# Side-chain swaps in an antibody against flagellar protein FlbT

An arginine sits on a strand of the bacterial flagellar protein FlbT, bringing a positive charge to a site that also holds nonpolar side chains and several acidic ones. FlbT is the target here, and the binder is an antibody Fv with a heavy and a light chain.

Target sequence: MSRSINLSLRGQERIFINGAVLRVDRKVTIELLNDATFLLEAHVLQVEQAKTPLRQLYFIAQAMLIDPSNAGQVRQAYDKVEQAILDQTPDRPVVAALAAARDLLNRGRPFEVLRMLRGVFEPEDAPSRPNSNSLTHQVA

Starting design: VH: QITLKESGPTLVKPTQTLTLTCTVSGFTLYKLPDHWIRQPPGKALEWLGVIQSNGNTKYNAAFMSRLTITKDNSKNQVVLTMNNMDPVDTATYYCARAHISILYAAYWGQGTLVTVSS VL: DIQMTQSPSSLSASVGDRVTITCKASQDISALLAWYQQKPGKAPKLLIYDASRRFTGVPDRFSGSGYGTDFTFTISSLQPEDIATYFCQQAYSSPWTFGQGTKLEIK

Backbone model:
């Protein structure tokens, strides 16, 4: 993204930024003044939650954010699962999200892929969290 | 499902070098920190060290002079090498993988008992 | 190294009882403390991280609290399958250090 982004974190919540993992001891708002690769704890999908093809795709894309140096191998896994989903003739919103996500990947913007995929998981929520219930994280 | 399994010798003579291999299977697309932790019979767990996702290592200073942890991501293996074994090193040795978002050791192997005696 | 001291070293309780185990750190570790369950012959299982957060799949009867140096682990209603040894572990600094454990038995 080319504009600043406000990230709200609750006390003891974690965030990945450019390969670093940060934890905040109190509720804070962080403004990103330029582009960064980030992943909020509330948006982390655990392996146990990756039970549907779309969530599996999300889990694969997430690995690109965690370890950018492995992106080529991860991309091969992503393309395979994406094709399997498309072969099942999904609803139009899912097809559109997959196309947008592929465009973002081709432009080298994997953190936006996760937002795109979350938008077609459920009508109102990001993936479930083990502890936080991620109640204050917005559909961004 | 992530599964870890330790393998290697169960009996080592004093002064010999121990080599244990941890094989990780399941969802292995992630390069997460891997730890070696041991438990002497009837005693507390002892952290030996960690190999980070980028390959950097940290070791417990008590073992650092004789301890090496290496990782082969293509084989999903983490290897512990510990030189100059002594009977006090008799323990169950565990490998454990960090959880992706919290970085505590959440995924443990079953452990392997290593006995050091003549 | 940060020393972790647990109390008690062992305890016996009846099914349905509330069980409390404490852990004291030799210095301030913020909330960077985990609790593990270990059954005989098995690897530890992570139950609680960051002093108070339950790990995925951990039953609601397990809880933790504390900050700084004094931490508490609670089983609200003891079940027969909870027979195990319980450990605290600080994740504040290297090396990670563990409590000596609390053996829990059912009367």
């Amino acid at each position: 993204m080319s504009r600043s982004i406000n990230l709200s974190l609750r006390g003891q919540e974690r965030i990945f930024i450019n390969g670093a993992v940060l934890r905040v001891d109190r509720k804070v708002t962080i403004e990103l003044l330029n582009d960064a690769t980030f992943l909020l704890e509330a948006h982390v999908l655990q392996v146990e939650q990756a039970k549907t093809p779309l969530r599996q795709l999300y889990f694969i894309a997430q690995a690109m954010l965690i370890d950018p140096s492995n992106a080529g191998q991860v991309r091969q896994a992503y393309d395979k699962v994406e094709q399997a989903i498309l072969d099942q003739t999904p609803d139009r919103p899912v097809v559109a999200a997959l196309a947008a996500a592929r465009d973002l990947l081709n432009r080298g913007r994997p953190f936006e892929v996760l937002r795109m995929l979350r938008g077609v998981f459920e009508p109102e929520d990001a993936p479930s969290r083990p502890n936080s219930n991620s109640l204050t994280h917005q559909v961004a | 499902q992530i599964t870890l399994k330790e393998s290697g010798p169960t009996l080592v003579k004093p002064t010999q070098t121990l080599t244990l291999t941890c094989t990780v299977s399941g969802f292995t697309l992630y390069k997460l920190p891997d730890h070696w932790i041991r438990q002497p019979p009837g005693k507390a767990l002892e952290w030996l060290g960690v190999i980070q996702s980028n390959g950097n290592t940290k070791y417990n200073a008590a073992f650092m002079s004789r301890l090496t942890i290496t990782k082969d991501n293509s084989k999903n293996q983490v290897v512990l090498t510990m030189n100059n074994m002594d009977p006090v090193d008799t323990a169950t040795y565990y490998c454990a993988r960090a959880h992706i978002s919290i970085l505590y050791a959440a995924y443990w192997g079953q452990g392997t008992l290593v006995t050091v005696s003549s | 190294d940060i020393q972790m001291t647990q109390s008690p070293s062992s305890l016996s309780a009846s099914v349905g009882d509330r069980v409390t185990i404490t852990c004291k750190a030799s210095q301030d570790i913020s909330a960077l403390l985990a609790w593990y369950q270990q059954k005989p012959g098995k690897a530890p299982k992570l139950l609680i991280y960051d002093a108070s957060r339950r790990f995925t799949g951990v039953p609601d009867r397990f809880s933790g609290s504390g900050y700084g140096t004094d931490f508490t682990f609670t089983i609200s209603s003891l079940q027969p399958e909870d027979i195990a040894t319980y450990f605290c572990q600080q994740a504040y600094s290297s090396p990670w250090t563990f409590g000596q454990g609390t053996k829990l038995e059912i009367k």

All structures and changes in binding here come from computation, not measurement. Binder residues are marked heavy or light, and numbering runs sequentially along each chain rather than following an antibody scheme. The starting design is the first running best.

1. Heavy S101, in CDR-H3, rests against target F16 and V44. Would heavy S101F hurt how this binder sticks to the target? No, it is predicted to help, and the swap is carried forward. The ring keeps those neighbours and also reaches target R14, I15 and E41. Nearby, the backbone of heavy I100 gains a hydrogen bond to target Q46, and heavy Y107 gains one to target E48. A large nonpolar side chain probably fills this partly greasy patch better than a small, polar serine.

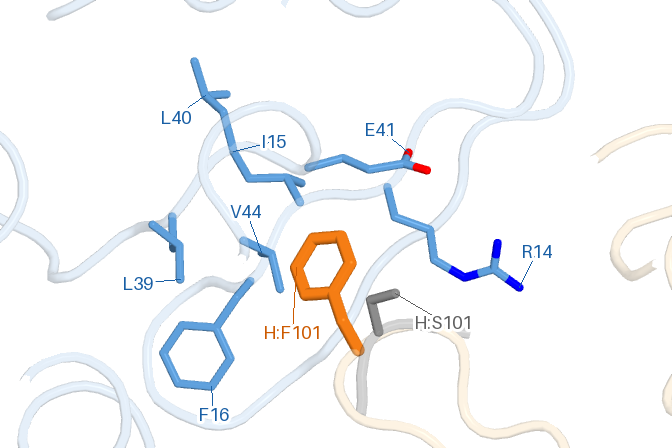
Heavy S101F beside target R14, I15, F16, E41 and V44, with the old side chain in gray, the new one in orange and target residues in blue. The close-ups each come from a single predicted structure, whose polar contacts are dashed; some don't hold up in repeat predictions, and the text doesn't count them.

2. Heavy I100 lies against target F59 while its backbone bonds to Q46, and light R53, in CDR-L2, forms a salt bridge with target E41 close to R14. Does the mutant with heavy I100H and light R53E outperform the running best at binding? No, it is predicted to underperform badly. The binder cannot be placed on the target with confidence, so there are no new contacts to read. Losing a nonpolar contact could hurt, as could facing target E41 with another acid, but the effects cannot be separated.

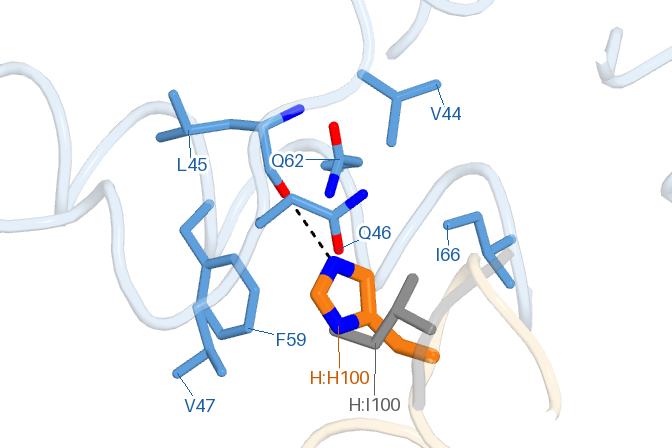
Heavy I100H among target V44, Q46, V47, F59 and I66.

3. Light A31, in CDR-L1, only grazes target Q12. Light A31Y: keep or toss, binding-wise? Toss, because predicted binding worsens sharply. The tyrosine hydrogen-bonds to target Q12 and leans on Q12 and R23. Meanwhile, heavy Y30 loses its hold on target Q62 and its hydrogen bond to the F59 backbone. The added bulk may shift the whole binder, buying local contacts at the cost of more valuable ones.

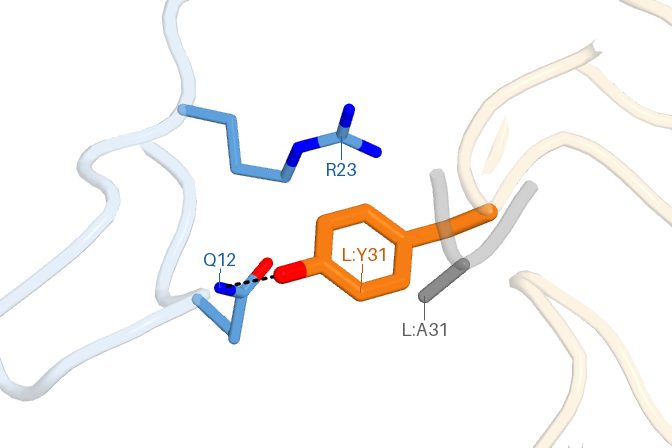
Light A31Y with target Q12 and R23.

4. Heavy A105, in CDR-H3, has no lasting contact with the target. Is heavy A105L a neutral swap as far as binding goes? Yes, it is computed to be about neutral, and the running best stands. Leucine finds no steady partner either, although heavy H99 gains a hydrogen bond to target E48 and heavy I102 slips off target R14. This side chain seems to lie outside the interface.

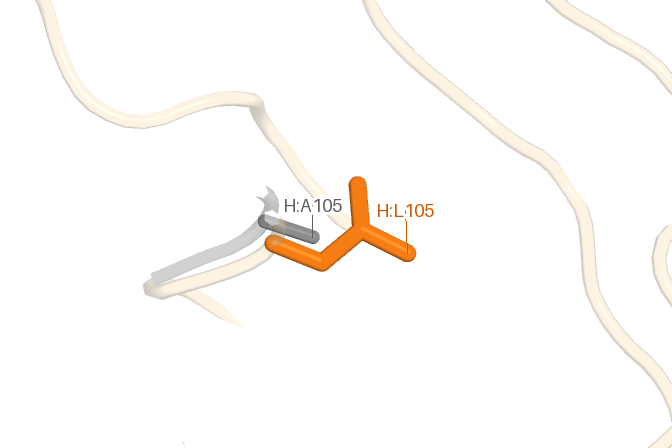
Heavy A105L, with no target residue near enough to draw.

5. Heavy F101 touches target R14, I15, F16, E41 and V44. Is heavy F101H an upgrade over the running best for binding? No, it is a predicted downgrade. Histidine sits against target I15, F16, V21 and V44, and its backbone hydrogen-bonds to R14. Its more polar ring probably suits these nonpolar neighbours less well, and the new bond does not appear to compensate.

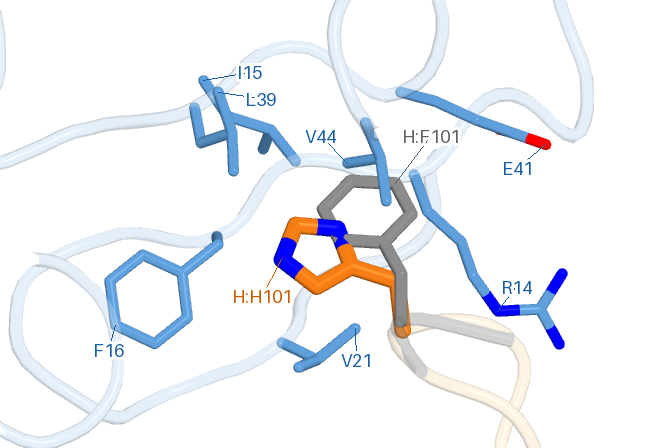
Heavy F101H among target R14, I15, F16, V21 and V44.

6. Heavy Y104, in CDR-H3, just brushes target R14. Could heavy Y104H weaken the interaction with the target? Yes, it is expected to weaken it greatly. Histidine makes no stable contact, and heavy Y30 again loses its hydrogen bonds to target Q62 and the F59 backbone. The tyrosine's faint contact does not explain so large a loss, but it may help hold its loop in shape.

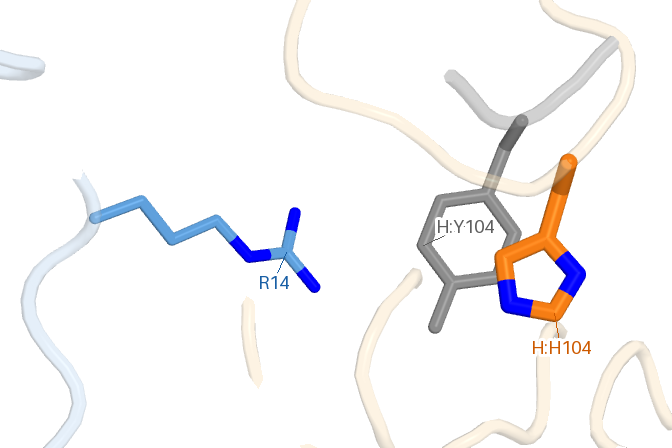
Heavy Y104H near target R14.

7. Another swap at heavy Y104, on the fringe of target R14, keeps the ring and removes only the hydroxyl. Would heavy Y104F hurt how this binder sticks? Yes, it is predicted to hurt a great deal. Phenylalanine has no steady target partner, and the same heavy Y30 bonds disappear. Since neither replacement ring serves, the tyrosine hydroxyl may have a structural role, though the target contacts do not reveal it.

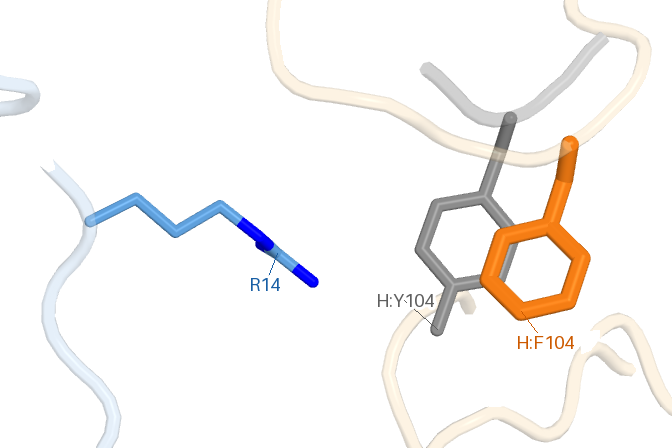
Heavy Y104F near target R14.

8. Heavy L103, in CDR-H3, makes only glancing contact with target V21. Does the heavy L103E mutant outperform the running best at binding? Yes, it does in the prediction, and the swap joins heavy S101F in the running best. The glutamate has no steady contact of its own. Heavy I100 now meets target V44, while heavy F101 trades target R14, I15 and E41 for I66. The loop may settle differently with a charged residue in place of a little-used leucine, but the contacts give no firm explanation.

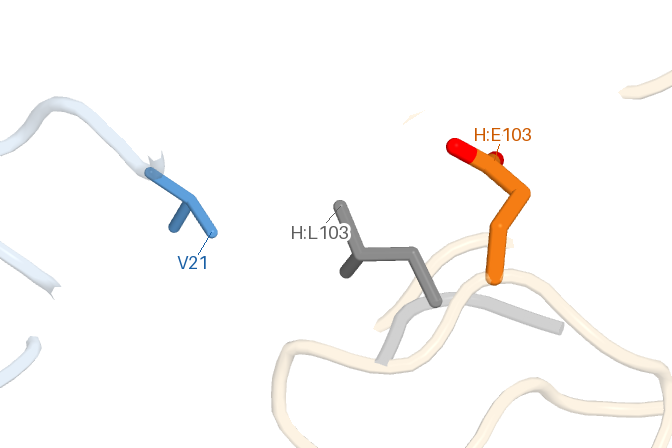
Heavy L103E near target V21.

9. Heavy Y30, in CDR-H1, nestles against target F59, Q62, A63 and I66, hydrogen-bonding to Q62 and to the backbone of F59 and A63. Heavy Y30F: keep or toss for binding? Toss, as modelled binding worsens. The ring keeps the same neighbours along the helix, but the hydrogen bonds vanish. The hydroxyl therefore seems to add a grip that packing alone cannot supply.

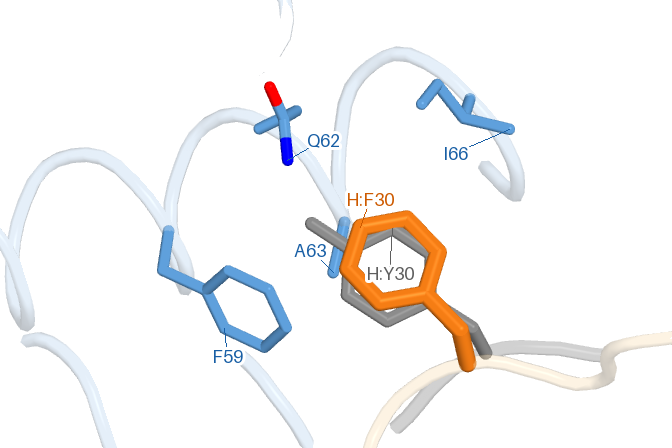
Heavy Y30F beside target F59, Q62, A63 and I66.

10. Heavy F101 now lies among target F16, V21, V44 and I66. Is heavy F101M neutral as far as binding goes? Yes, predicted binding is about the same, so phenylalanine stays. Methionine touches target R14, I15, F16, E41 and V44, and light D50 comes close to the like charge of target E41. The patch apparently accepts nonpolar bulk without needing an aromatic ring.

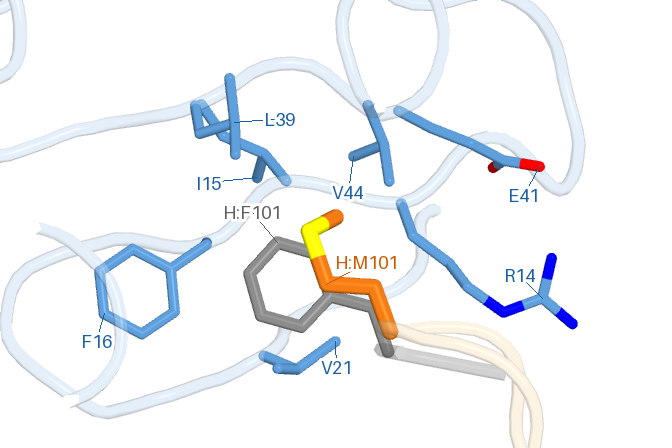
Heavy F101M among target R14, I15, F16, E41 and V44.

11. Heavy F101 still rests on target F16, V21, V44 and I66. Is heavy F101D an upgrade over the running best for binding? No, it is computed to be a steep downgrade. No reliable bound arrangement emerges. The likely cause is the cost of stripping water from a short, charged side chain in nonpolar surroundings, perhaps with repulsion from target E41.

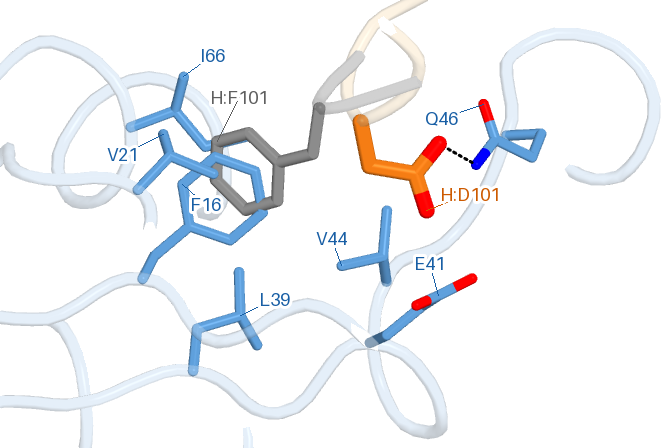
Heavy F101D with target F16, V21, E41, V44 and I66.

12. Heavy K31, in CDR-H1, forms a salt bridge with target D67 in the running best. Could heavy K31G weaken the interaction? Yes, it is predicted to weaken it. The glycine backbone hydrogen-bonds to target D67, but the charge pair is gone and heavy I100 loses touch with target F59. Both the missing charge and a floppier loop could contribute.

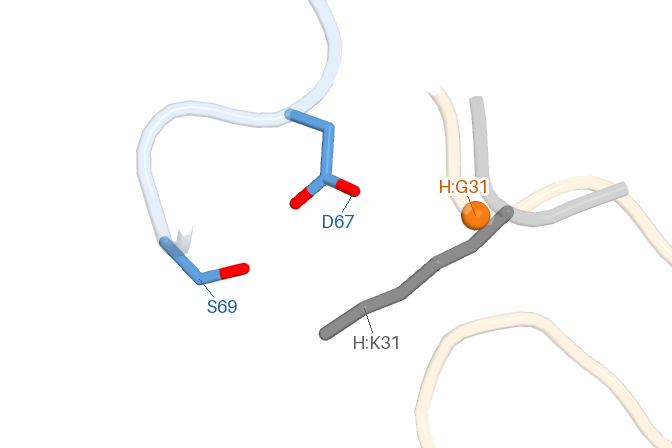
Heavy K31G near target D67 and S69.

13. Heavy H99, in CDR-H3, leans on target Q46. Would heavy H99T hurt how this binder sticks? No, it is expected to have no real effect, and the running best is unchanged. Threonine keeps the contact and adds a hydrogen bond to target Q46, while heavy I102 comes away from target R14. The new bond may do little more than replace one with water.

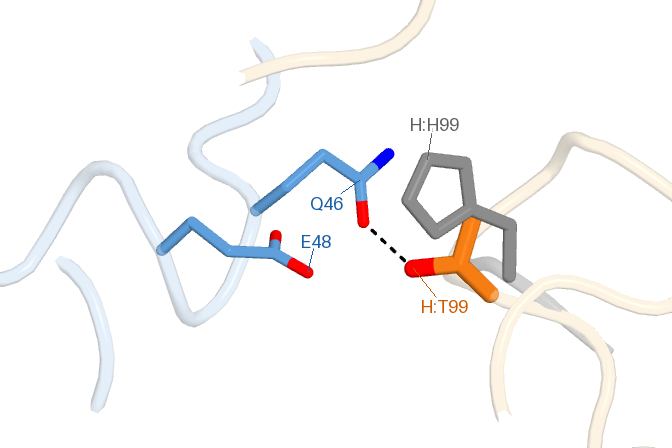
Heavy H99T beside target Q46 and E48.

14. Heavy H99 touches target Q46, and heavy F101 touches target F16, V21, V44 and I66. Does the mutant with heavy H99A and F101L outperform the running best at binding? Yes, it is predicted to, and both swaps are kept. Alanine scarcely reaches target Q46, while leucine sits on target F16 and V44 and bonds to R14 through its backbone. Heavy I2 now meets target V47, light T56 meets target Q46, and light Y49 hydrogen-bonds to target E41. Smaller side chains may let the binder seat more closely, but neither swap can be credited alone.

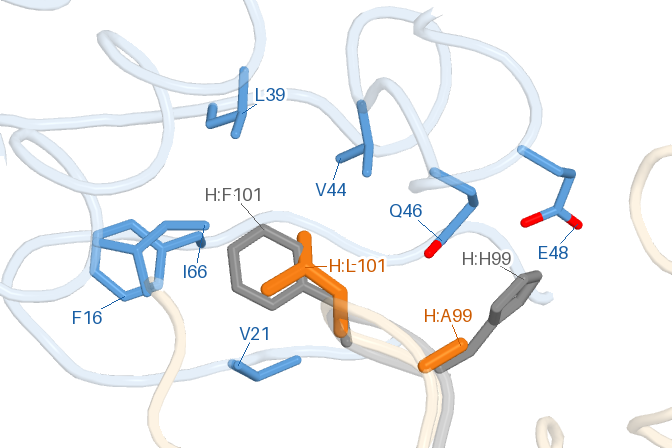
Heavy H99A and F101L with target F16, V21, V44, Q46 and I66.

The best design overall carries heavy H99A, S101L and L103E relative to the start. It is predicted to bind far better than the starting design, with moderate confidence in the modelled interface.

Final design: VH: QITLKESGPTLVKPTQTLTLTCTVSGFTLYKLPDHWIRQPPGKALEWLGVIQSNGNTKYNAAFMSRLTITKDNSKNQVVLTMNNMDPVDTATYYCARAAILIEYAAYWGQGTLVTVSS VL: DIQMTQSPSSLSASVGDRVTITCKASQDISALLAWYQQKPGKAPKLLIYDASRRFTGVPDRFSGSGYGTDFTFTISSLQPEDIATYFCQQAYSSPWTFGQGTKLEIK

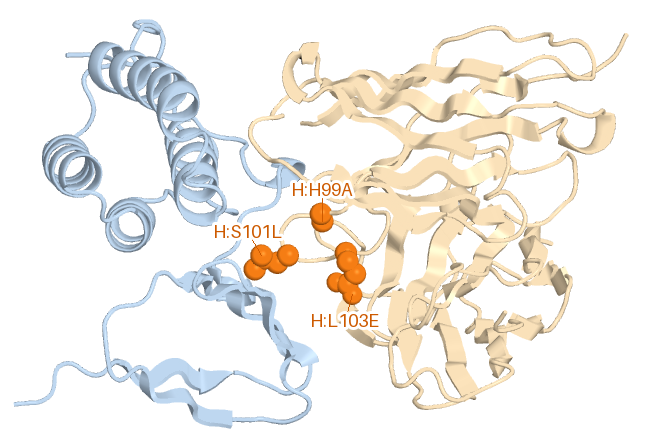
The whole final complex, with the target in pale blue, the binder in pale orange and the side chains that differ from the start as orange spheres.

Against FlbT, the predictions favor a sizeable nonpolar side chain at heavy 101, lying on target F16 and V44. Phenylalanine and methionine perform alike, and leucine serves well alongside alanine at heavy 99. They also favor tyrosine at heavy 30, hydrogen-bonded to the target helix at F59, Q62 and A63, and tyrosine at heavy 104 despite its slight contact. Lysine is preferred over glycine at heavy 31, and glutamate over leucine at heavy 103.

In the final model, heavy E103 and light D50 pair with target R14, and light R53 pairs with target E41. Heavy F27, L29 and I100 cover nonpolar surface formed by target V44, V47, F59 and I60. Most of these pairings are not tested singly.

The predictions argue against polar or charged residues at heavy 101, a bulky tyrosine at light 31, removing the hydroxyl at heavy 30 or 104, and combining heavy I100H with light R53E. They favor new contacts that leave the existing hold of heavy Y30 intact.